Biochemist: This site on an actinomycete antibiotic biosynthesis monooxygenase mixes greasy side chains with many charged ones. How does a 63-residue minibinder cover the first kind without stranding the second?

The target is: MDHFPATGGPNRRYRWRTIRQWASSGTGSRLYHRRRALTRLPQAVVGRAADERRGAGFVVVFINKLTVIGAEEDLERIYASVAEFMLTQPGLIRYQLVRSTKDPKTYFNVAEWENEESFKRSLAEPEFRKRLSELDGVIKGEPHLSEVVQQGAPAGA

The starting binder is: QDEEVLEAMEELKEYLYRRVERLEKRLKSGDSGYSEQMFLFLELLMIEDMLEFLEREIEEFRR

Folding the sequences together gives this model.
Amino acid sequence: MDHFPATGGPNRRYRWRTIRQWASSGTGSRLYHRRRALTRLPQAVVGRAADERRGAGFVVVFINKLTVIGAEEDLERIYASVAEFMLTQPGLIRYQLVRSTKDPKTYFNVAEWENEESFKRSLAEPEFRKRLSELDGVIKGEPHLSEVVQQGAPAGA
Amino acid sequence: QDEEVLEAMEELKEYLYRRVERLEKRLKSGDSGYSEQMFLFLELLMIEDMLEFLEREIEEFRR
């Protein structure tokens, strides 16, 4: 930090330097052709843009409908490992893995996060991807990131 | 230099829109493994943030 005098100045100037650097490299399309290259987009640039646009972030709920295509017992065991990592992540409020009472091959992962940036930062961690890869061939997902538009609890609950 | 930045932003914006189109197709096809599906989902969220930022910065540049 101290070796870079305030050349970054306002967040806007920092983001411009990063975008120009990426664009002028001549490798933008090559980098974006590779999944790994896209995950290396500067998180600080993306995160700061999101923060500036939203002000104080709001709670988001990640809802992922999971369809079992492998063994059901593998899903619950492996997901416990994914959840172990997820529970260490800043910004996670709570999670539930639930199973349809009528269709044993349908599950839902419902995870509440303090804001979208916390969710994205956690999902970008290599350890998260490593644990998620154990679900390949076990499930297919239908992910949705949602905002809370209504909530409540009974009095005395 | 400002003209070069604006041109680079327009090029990046066009590229990112085409990338979103391809990623959405891959997600809807259902052919990806679960971990890749989740990573594509993350990529879409990140690209949407970048596009929002670029569009606002381009508009500010044109003022």
């Amino acid at each position: 930090m101290d070796h870079f005098p305030a050349t970054g100045g306002p967040n806007r100037r920092y983001r411009w330097r990063t975008i120009r650097q990426w664009a002028s490299s001549g490798t933008g399309s090559r980098l974006y052709h590779r999944r790994r290259a896209l995950t290396r987009l500067p998180q600080a640039v993306v995160g700061r843009a999101a923060d500036e646009r939203r002000g104080a972030g709001f709670v988001v709920v990640f809802i992922n409908k999971l369809t079992v295509i492998g063994a059901e017992e593998d899903l619950e065991r492996i997901y416990a490992s994914v959840a172990e990592f997820m529970l260490t992540q800043p910004g996670l409020i709570r999670y539930q893995l639930v199973r349809s009472t009528k269709d044993p091959k349908t599950y839902f992962n419902v995870a509440e996060w303090e804001n979208e940036e916390s969710f994205k930062r956690s999902l970008a961690e290599p350890e998260f991807r490593k644990r998620l890869s154990e679900l390949d061939g076990v499930i297919k997902g239908e992910p949705h990131l949602s905002e809370v538009v209504q909530q409540g609890a009974p009095a005395g609950a | 230099q400002d003209e070069e930045v604006l041109e680079a932003m327009e090029e990046l914006k066009e590229y990112l829109y085409r990338r979103v189109e391809r990623l959405e197709k891959r997600l809807k096809s259902g052919d990806s493994g679960y971990s890749e599906q989740m990573f594509l989902f993350l990529e879409l969220l990140m690209i949407e943030d970048m596009l929002e930022f670029l569009e606002r910065e381009i508009e500010e540049f044109r003022r």

Structural biologist: Nothing here is measured; structures and outcomes alike are computed predictions. The binder has two helices, and the second supplies most contacts. Mutated residues are always the binder's, and the partners they touch are the target's.

Biochemist: Met9 rests on Trp16, Gly30 makes a backbone hydrogen bond to Lys140, and Leu45 meets Phe119, Lys120 and Leu145. How does M9W+G30D+L45Y fare against our working design, the starting sequence?

Structural biologist: It is predicted to fare worse. The binder shifts, Trp9 and Asp30 only graze the target, and Tyr45 trades Phe119 for Glu116. Lost hydrophobic packing may contribute.

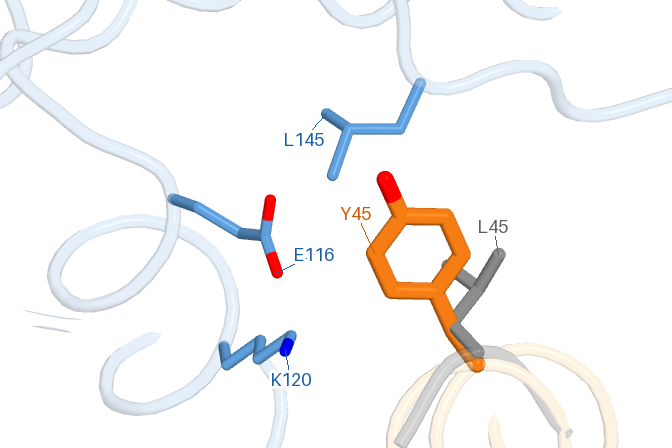
L45Y beside target Glu116, Lys120 and Leu145, with the old binder overlaid on the new pose (old side chain gray, new orange, target blue). Dashes in these pictures mark polar contacts in a single prediction; the text goes by what most predictions agree on, which may be fewer bonds.

Biochemist: Phe39 lies against Arg129, Phe53 against Arg15 and Ile19, and Glu57 pairs with Arg12 and touches Trp16. Tighter or looser after F39E+F53A+E57R?

Structural biologist: Neither, really, in the model. In a shifted pose, Ala53 touches Ala49 and Arg57 approaches the like-charged Arg48. A new salt bridge from Glu39 to Arg129 may offset the losses. Ties are not carried forward.

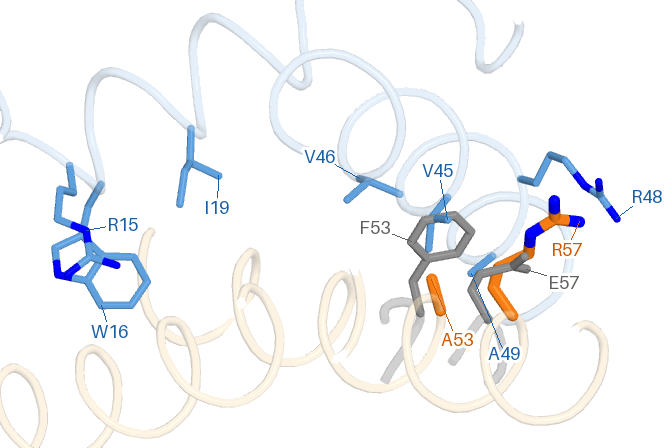
F53A+E57R with target Arg15, Trp16, Ile19, Arg48 and Ala49.

Biochemist: Tyr15 touches Trp22. Tyr34 hydrogen-bonds to Asn64 amid Leu66, Leu132, Leu135 and Ile139, while Met38 meets Phe62, Leu123 and Leu132. Is binding better or worse with Y15F+Y34F+M38F+E57R?

Structural biologist: Worse, by prediction. The binder docks differently, with Phe15 and Arg57 disengaged. Phe34 loses the Asn64 bond and Phe38 additionally reaches Phe128. A rigid ring may fit less well than flexible methionine, but no mutation is isolated.

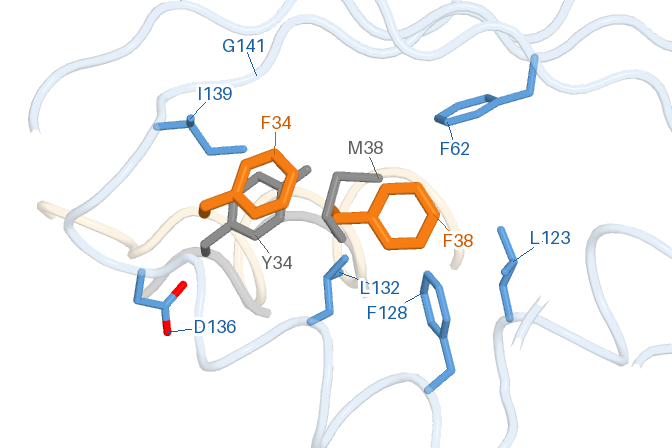
Y34F+M38F near target Phe62, Phe128 and Leu132, with the old binder overlaid on the new pose.

Biochemist: Phe41 sits among Phe62, Phe119, Pro143 and His144. Glu43 grazes Leu38, Asp49 pairs with Lys120, and Glu52 with Arg53. How does F41E+E43W+D49W+E52D change affinity?

Structural biologist: It is predicted to lower it sharply. No reliable pose emerges, so there are no contacts to read. Putting a carboxylate into Phe41's largely nonpolar surroundings is my main suspect, since stripping water from a charge is costly.

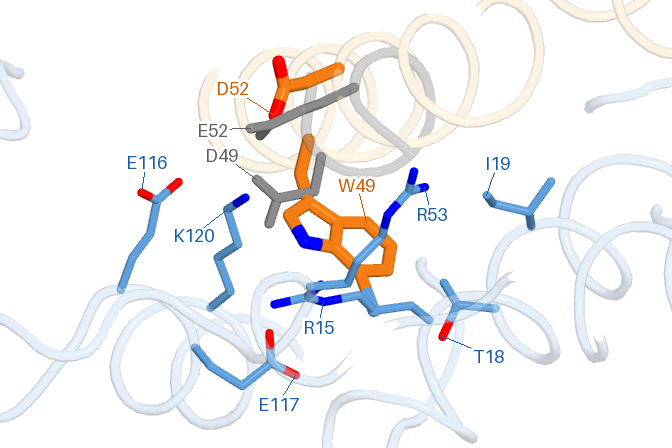
D49W+E52D with target Arg53, Glu116 and Lys120.

Biochemist: How does Y15V+F39S+E57W fare, given that the old residues engage Trp22, Arg129, and Arg12 plus Trp16, respectively?

Structural biologist: About equally, as modelled. Val15 still touches Trp22, Ser39 hydrogen-bonds to Arg129, and Trp57 finds Val45 and Arg48 as the binder shifts. Old contacts seem to be exchanged for comparable ones.

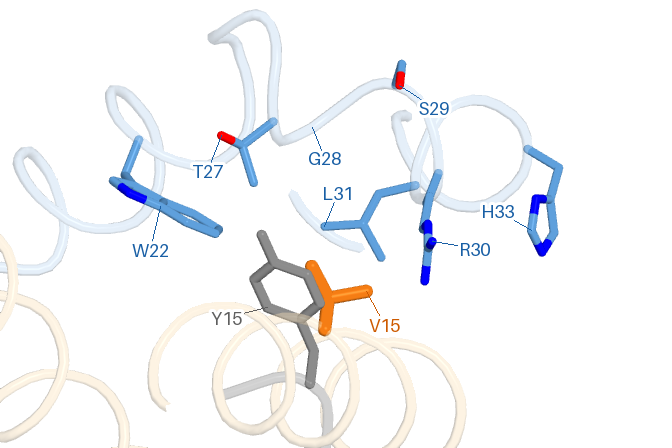
Y15V near target Trp22 and Leu31.

Biochemist: Asp31 brushes Lys140 and Met50 brushes Ile19, Val45 and Val46; Leu45 still meets Phe119, and Glu57 meets Arg12. Tighter or looser after D31N+L45F+M50F+E57A?

Structural biologist: Looser is the prediction. The pose moves and Phe50 gains Arg15 and Ile19, but Ala57 cannot form the salt bridge. Phe45 loses Phe119, as tyrosine does, suggesting that rings fit poorly there.

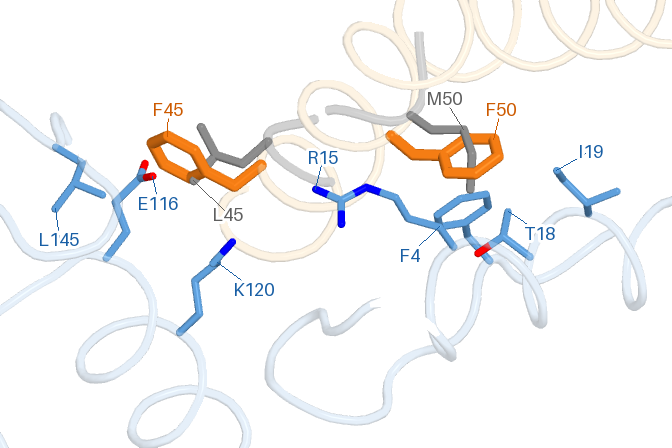
L45F+M50F with target Arg15, Ile19, Lys120 and Leu145.

Biochemist: Arg19 leans on Leu38, Arg26 has no stable partner, Tyr34 bonds to Asn64, and Glu52 pairs with Arg53. Better or worse with R19N+R26H+Y34L+E52L?

Structural biologist: Neither; predicted binding looks about equal. Leu34 retains Leu132, Leu135 and Ile139, so the Asn64 bond appears dispensable. Binder Asp49 takes over the Arg53 salt bridge, perhaps compensating for Leu52.

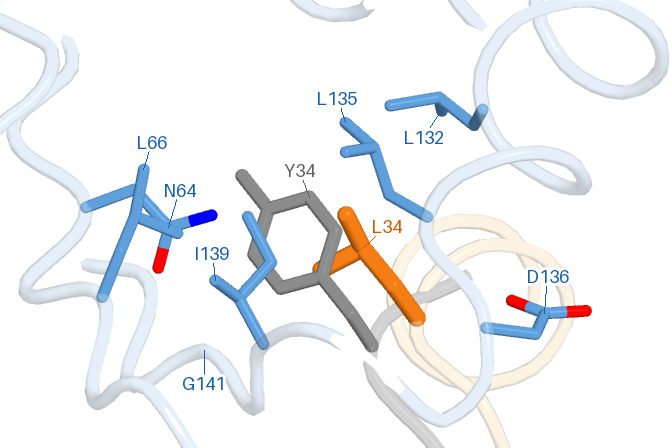
Y34L among target Asn64, Leu132, Leu135 and Ile139.

Biochemist: Tyr34 has that same Asn64 bond, Glu55 has no regular partner, and Arg56 sits near the like-charged Arg53. How does Y34F+E55A+R56E change affinity?

Structural biologist: It probably raises it, by prediction, and this becomes the working design. Phe34 keeps the hydrophobic contacts and the backbone bond to Asp136, while Ala55 and Glu56 make no lasting contact. Dropping a hydroxyl from greasy surroundings could help, as could relieving charge repulsion.

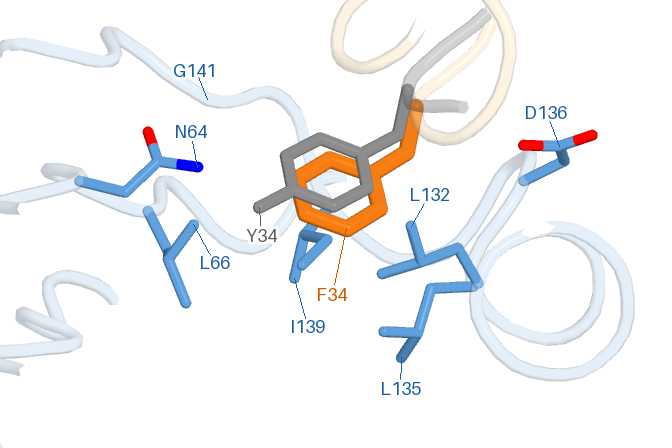
Y34F among target Asn64, Leu66, Leu132 and Asp136.

Biochemist: Asp49 now only skims Arg15 and Lys120, while Phe39 keeps Arg129 and Glu57 keeps Arg12. How does F39D+D49E+E57L fare?

Structural biologist: The model has it faring about equally. With the pose shifted, Asp39 pairs with Arg129, and Glu49 with Arg15 and Lys120. But Glu49 also nears Glu117, and Leu57 gives up Arg12 for nonpolar partners, so the effects may cancel.

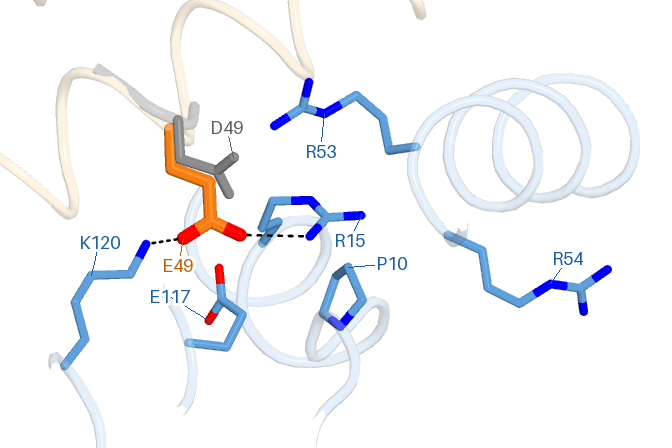
D49E with target Arg15, Glu117 and Lys120.

Biochemist: Phe34 occupies its leucine-rich pocket, Leu42 meets Lys120, Leu123 and Ala124, and Phe61 lacks a steady partner. Tighter or looser after F34Y+L42V+F61W?

Structural biologist: Looser, as computed. Tyr34 regains Asn64 but loses Leu132, Val42 swaps Ala124 for Phe119, and Trp61 stays unengaged. Binder Gln37, Met38 and Leu45 also lose contacts, so the hydroxyl or the shorter valine may unsettle the helix's fit.

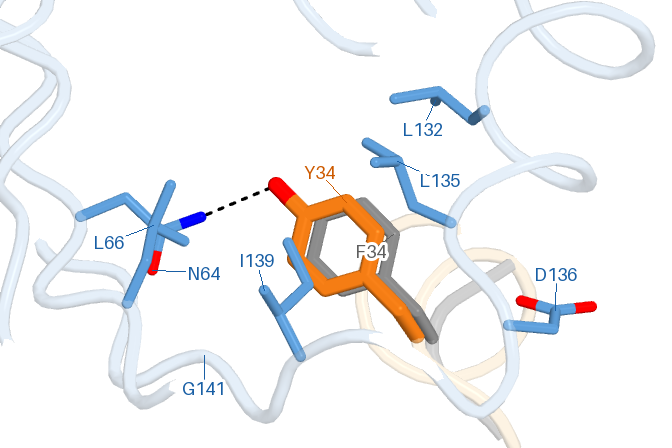
F34Y among target Asn64, Leu66 and Leu132.

Biochemist: Met9 rests on Trp16 and Leu42 on the Leu123 patch, while Glu56 and Phe61 hold nothing consistently. Does M9Q+L42F+E56Q+F61R bind better or worse?

Structural biologist: Worse, the model suggests. Gln9 lets go of Trp16, and Phe42 keeps leucine's partners in a shifted pose. The lost packing or the added bulk could be responsible.

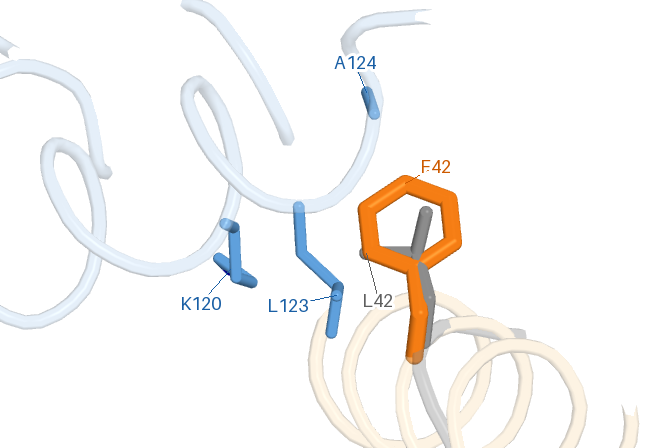
L42F against target Lys120, Leu123 and Ala124, with the old binder overlaid on the new pose.

Biochemist: Arg19 now just brushes Thr27, with Met9 on Trp16 and Phe39 on Arg129. What does M9F+R19F+F39V do to affinity?

Structural biologist: It is expected to lower it. Phe19 finds Phe4 and Val39 keeps Arg129, but Phe9 disengages. The binder shifts and its Phe53 loses Arg12 and Arg15, which may outweigh the gain.

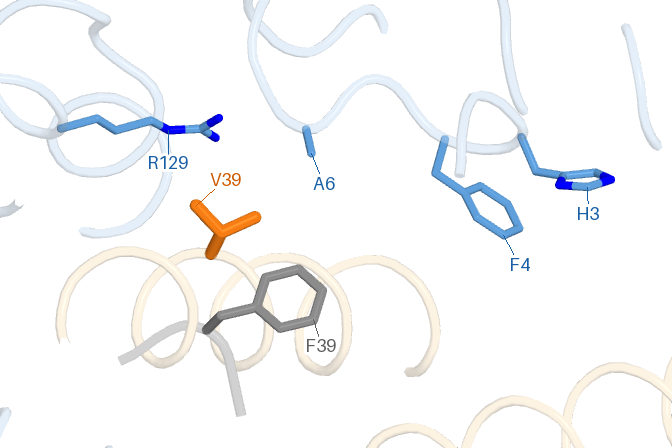
F39V near target Phe4 and Arg129.

Biochemist: Tyr15 touches Trp22 and Leu31, Met46 grazes Thr18 and Lys120, and Met50 lies on Ile19 and Trp22. How does Y15E+M46T+M50K fare?

Structural biologist: About equally, in the prediction. The pose moves, Glu15 detaches and Thr46 meets Thr27. Lys50 hydrogen-bonds to the backbone of Trp22, Ala23 and Ser25, possibly making up for lost packing.

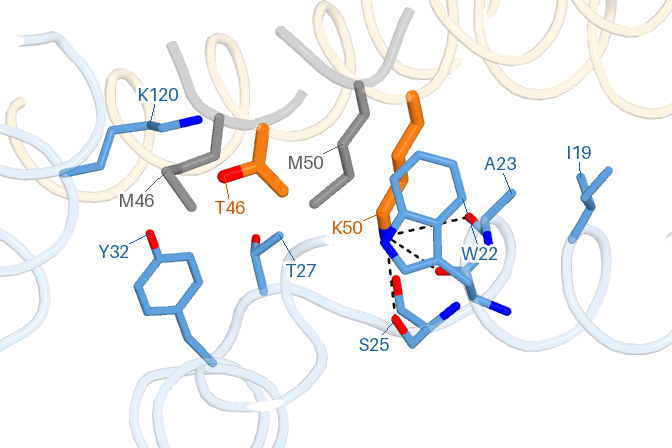
M46T+M50K with target Trp22, Ala23, Ser25 and Thr27.

Biochemist: Ala8 touches Ala37, Ser35 hydrogen-bonds to Asp136, Glu43 skims Trp22 and Thr27, and Phe53 contacts Arg12, Arg15, Trp16 and Ile19. Tighter or looser after A8L+S35N+E43M+F53Y?

Structural biologist: Looser, in a different predicted pose. Leu8, Met43 and Tyr53 have no stable partners. Asn35 bonds to Arg129 but keeps only its backbone bond to Asp136. Losing serine's bond or phenylalanine's packing may matter.

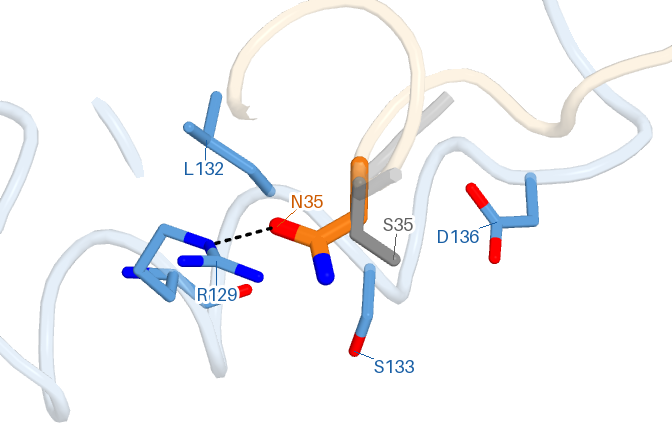
S35N near target Arg129 and Asp136, with the old binder overlaid on the new pose.

Biochemist: Gly33, in the loop, barely reaches Asp136. Met9 has Trp16, Phe39 has Arg129, and Glu43 has only those glancing contacts. Better or worse with M9I+G33S+F39M+E43D?

Structural biologist: Neither; modelled binding is about level. Ser33 settles against Asp136 and Met39 adds Leu123, while Ile9 and Asp43 lose touch. Gains and losses plausibly balance.

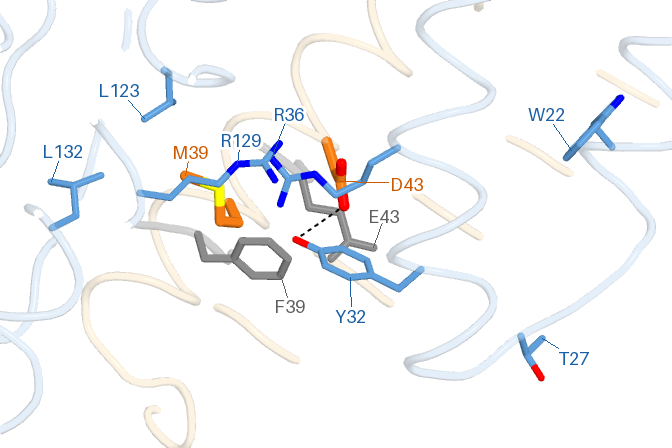
F39M+E43D with target Trp22, Thr27, Leu123 and Arg129.

Biochemist: Glu14, Glu48 and Leu51 have no consistent partners, and Gly33 grazes Asp136. How does E14V+G33S+E48K+L51I change affinity?

Structural biologist: It probably raises it, according to the model, so these mutations are kept. Ser33 lies against Asp136 and binder Glu57 gains packing with Arg12, while the other mutated residues stay unengaged. Since G33S also appears in the preceding tie, the contacts don't fully explain the gain.

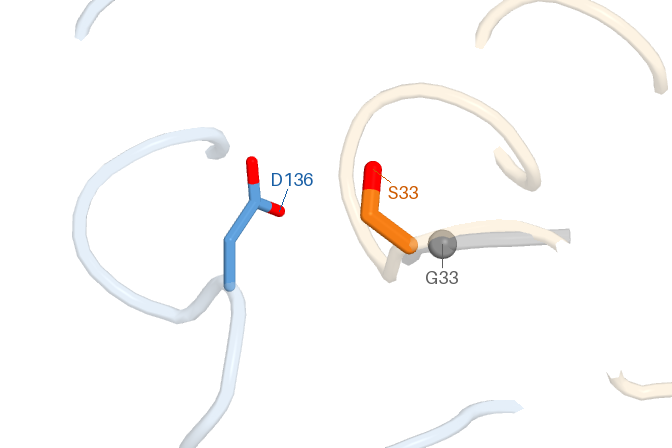
G33S beside target Asp136.

Biochemist: Which design comes out best overall?

Structural biologist: The one from that step, predicted to bind better than the start, with a confidently modelled interface. It carries E14V+G33S+Y34F+E48K+L51I+E55A+R56E.

Its sequence is: QDEEVLEAMEELKVYLYRRVERLEKRLKSGDSSFSEQMFLFLELLMIKDMIEFLAEEIEEFRR

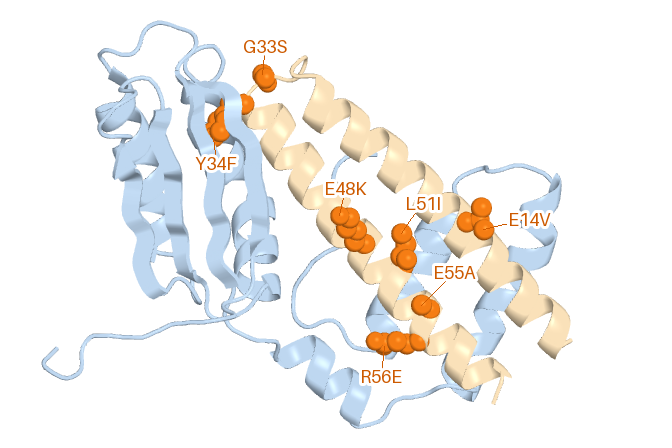
The final complex, with the target pale blue, the binder pale orange, and side chains that differ from the start as orange spheres.

Biochemist: So what does this target want from a binder?

Structural biologist: The predictions favor a hydrophobic face on the second helix. Binder Phe34 fills the pocket around target Leu66 and Leu132, Met38 and Phe41 cover target Phe62, and leucines at 42 and 45 lie along target Phe119 to Ala124. Small polar Ser33 and Ser35 suit target Asp136. Binder Met9, Met50 and Phe53 cover target Trp16, Ile19 and Trp22, while acids at binder positions 49, 52, 56 and 57 pair with target Arg12, Arg15 and Arg54. Binder position 39 tolerates varied chemistry.

The predictions lean against a charge at binder position 41, rings at 9, 38, 42 or 45, valine at 42, and tyrosine at 34 or 53. Every step changes several residues together, so each of these preferences remains an inference.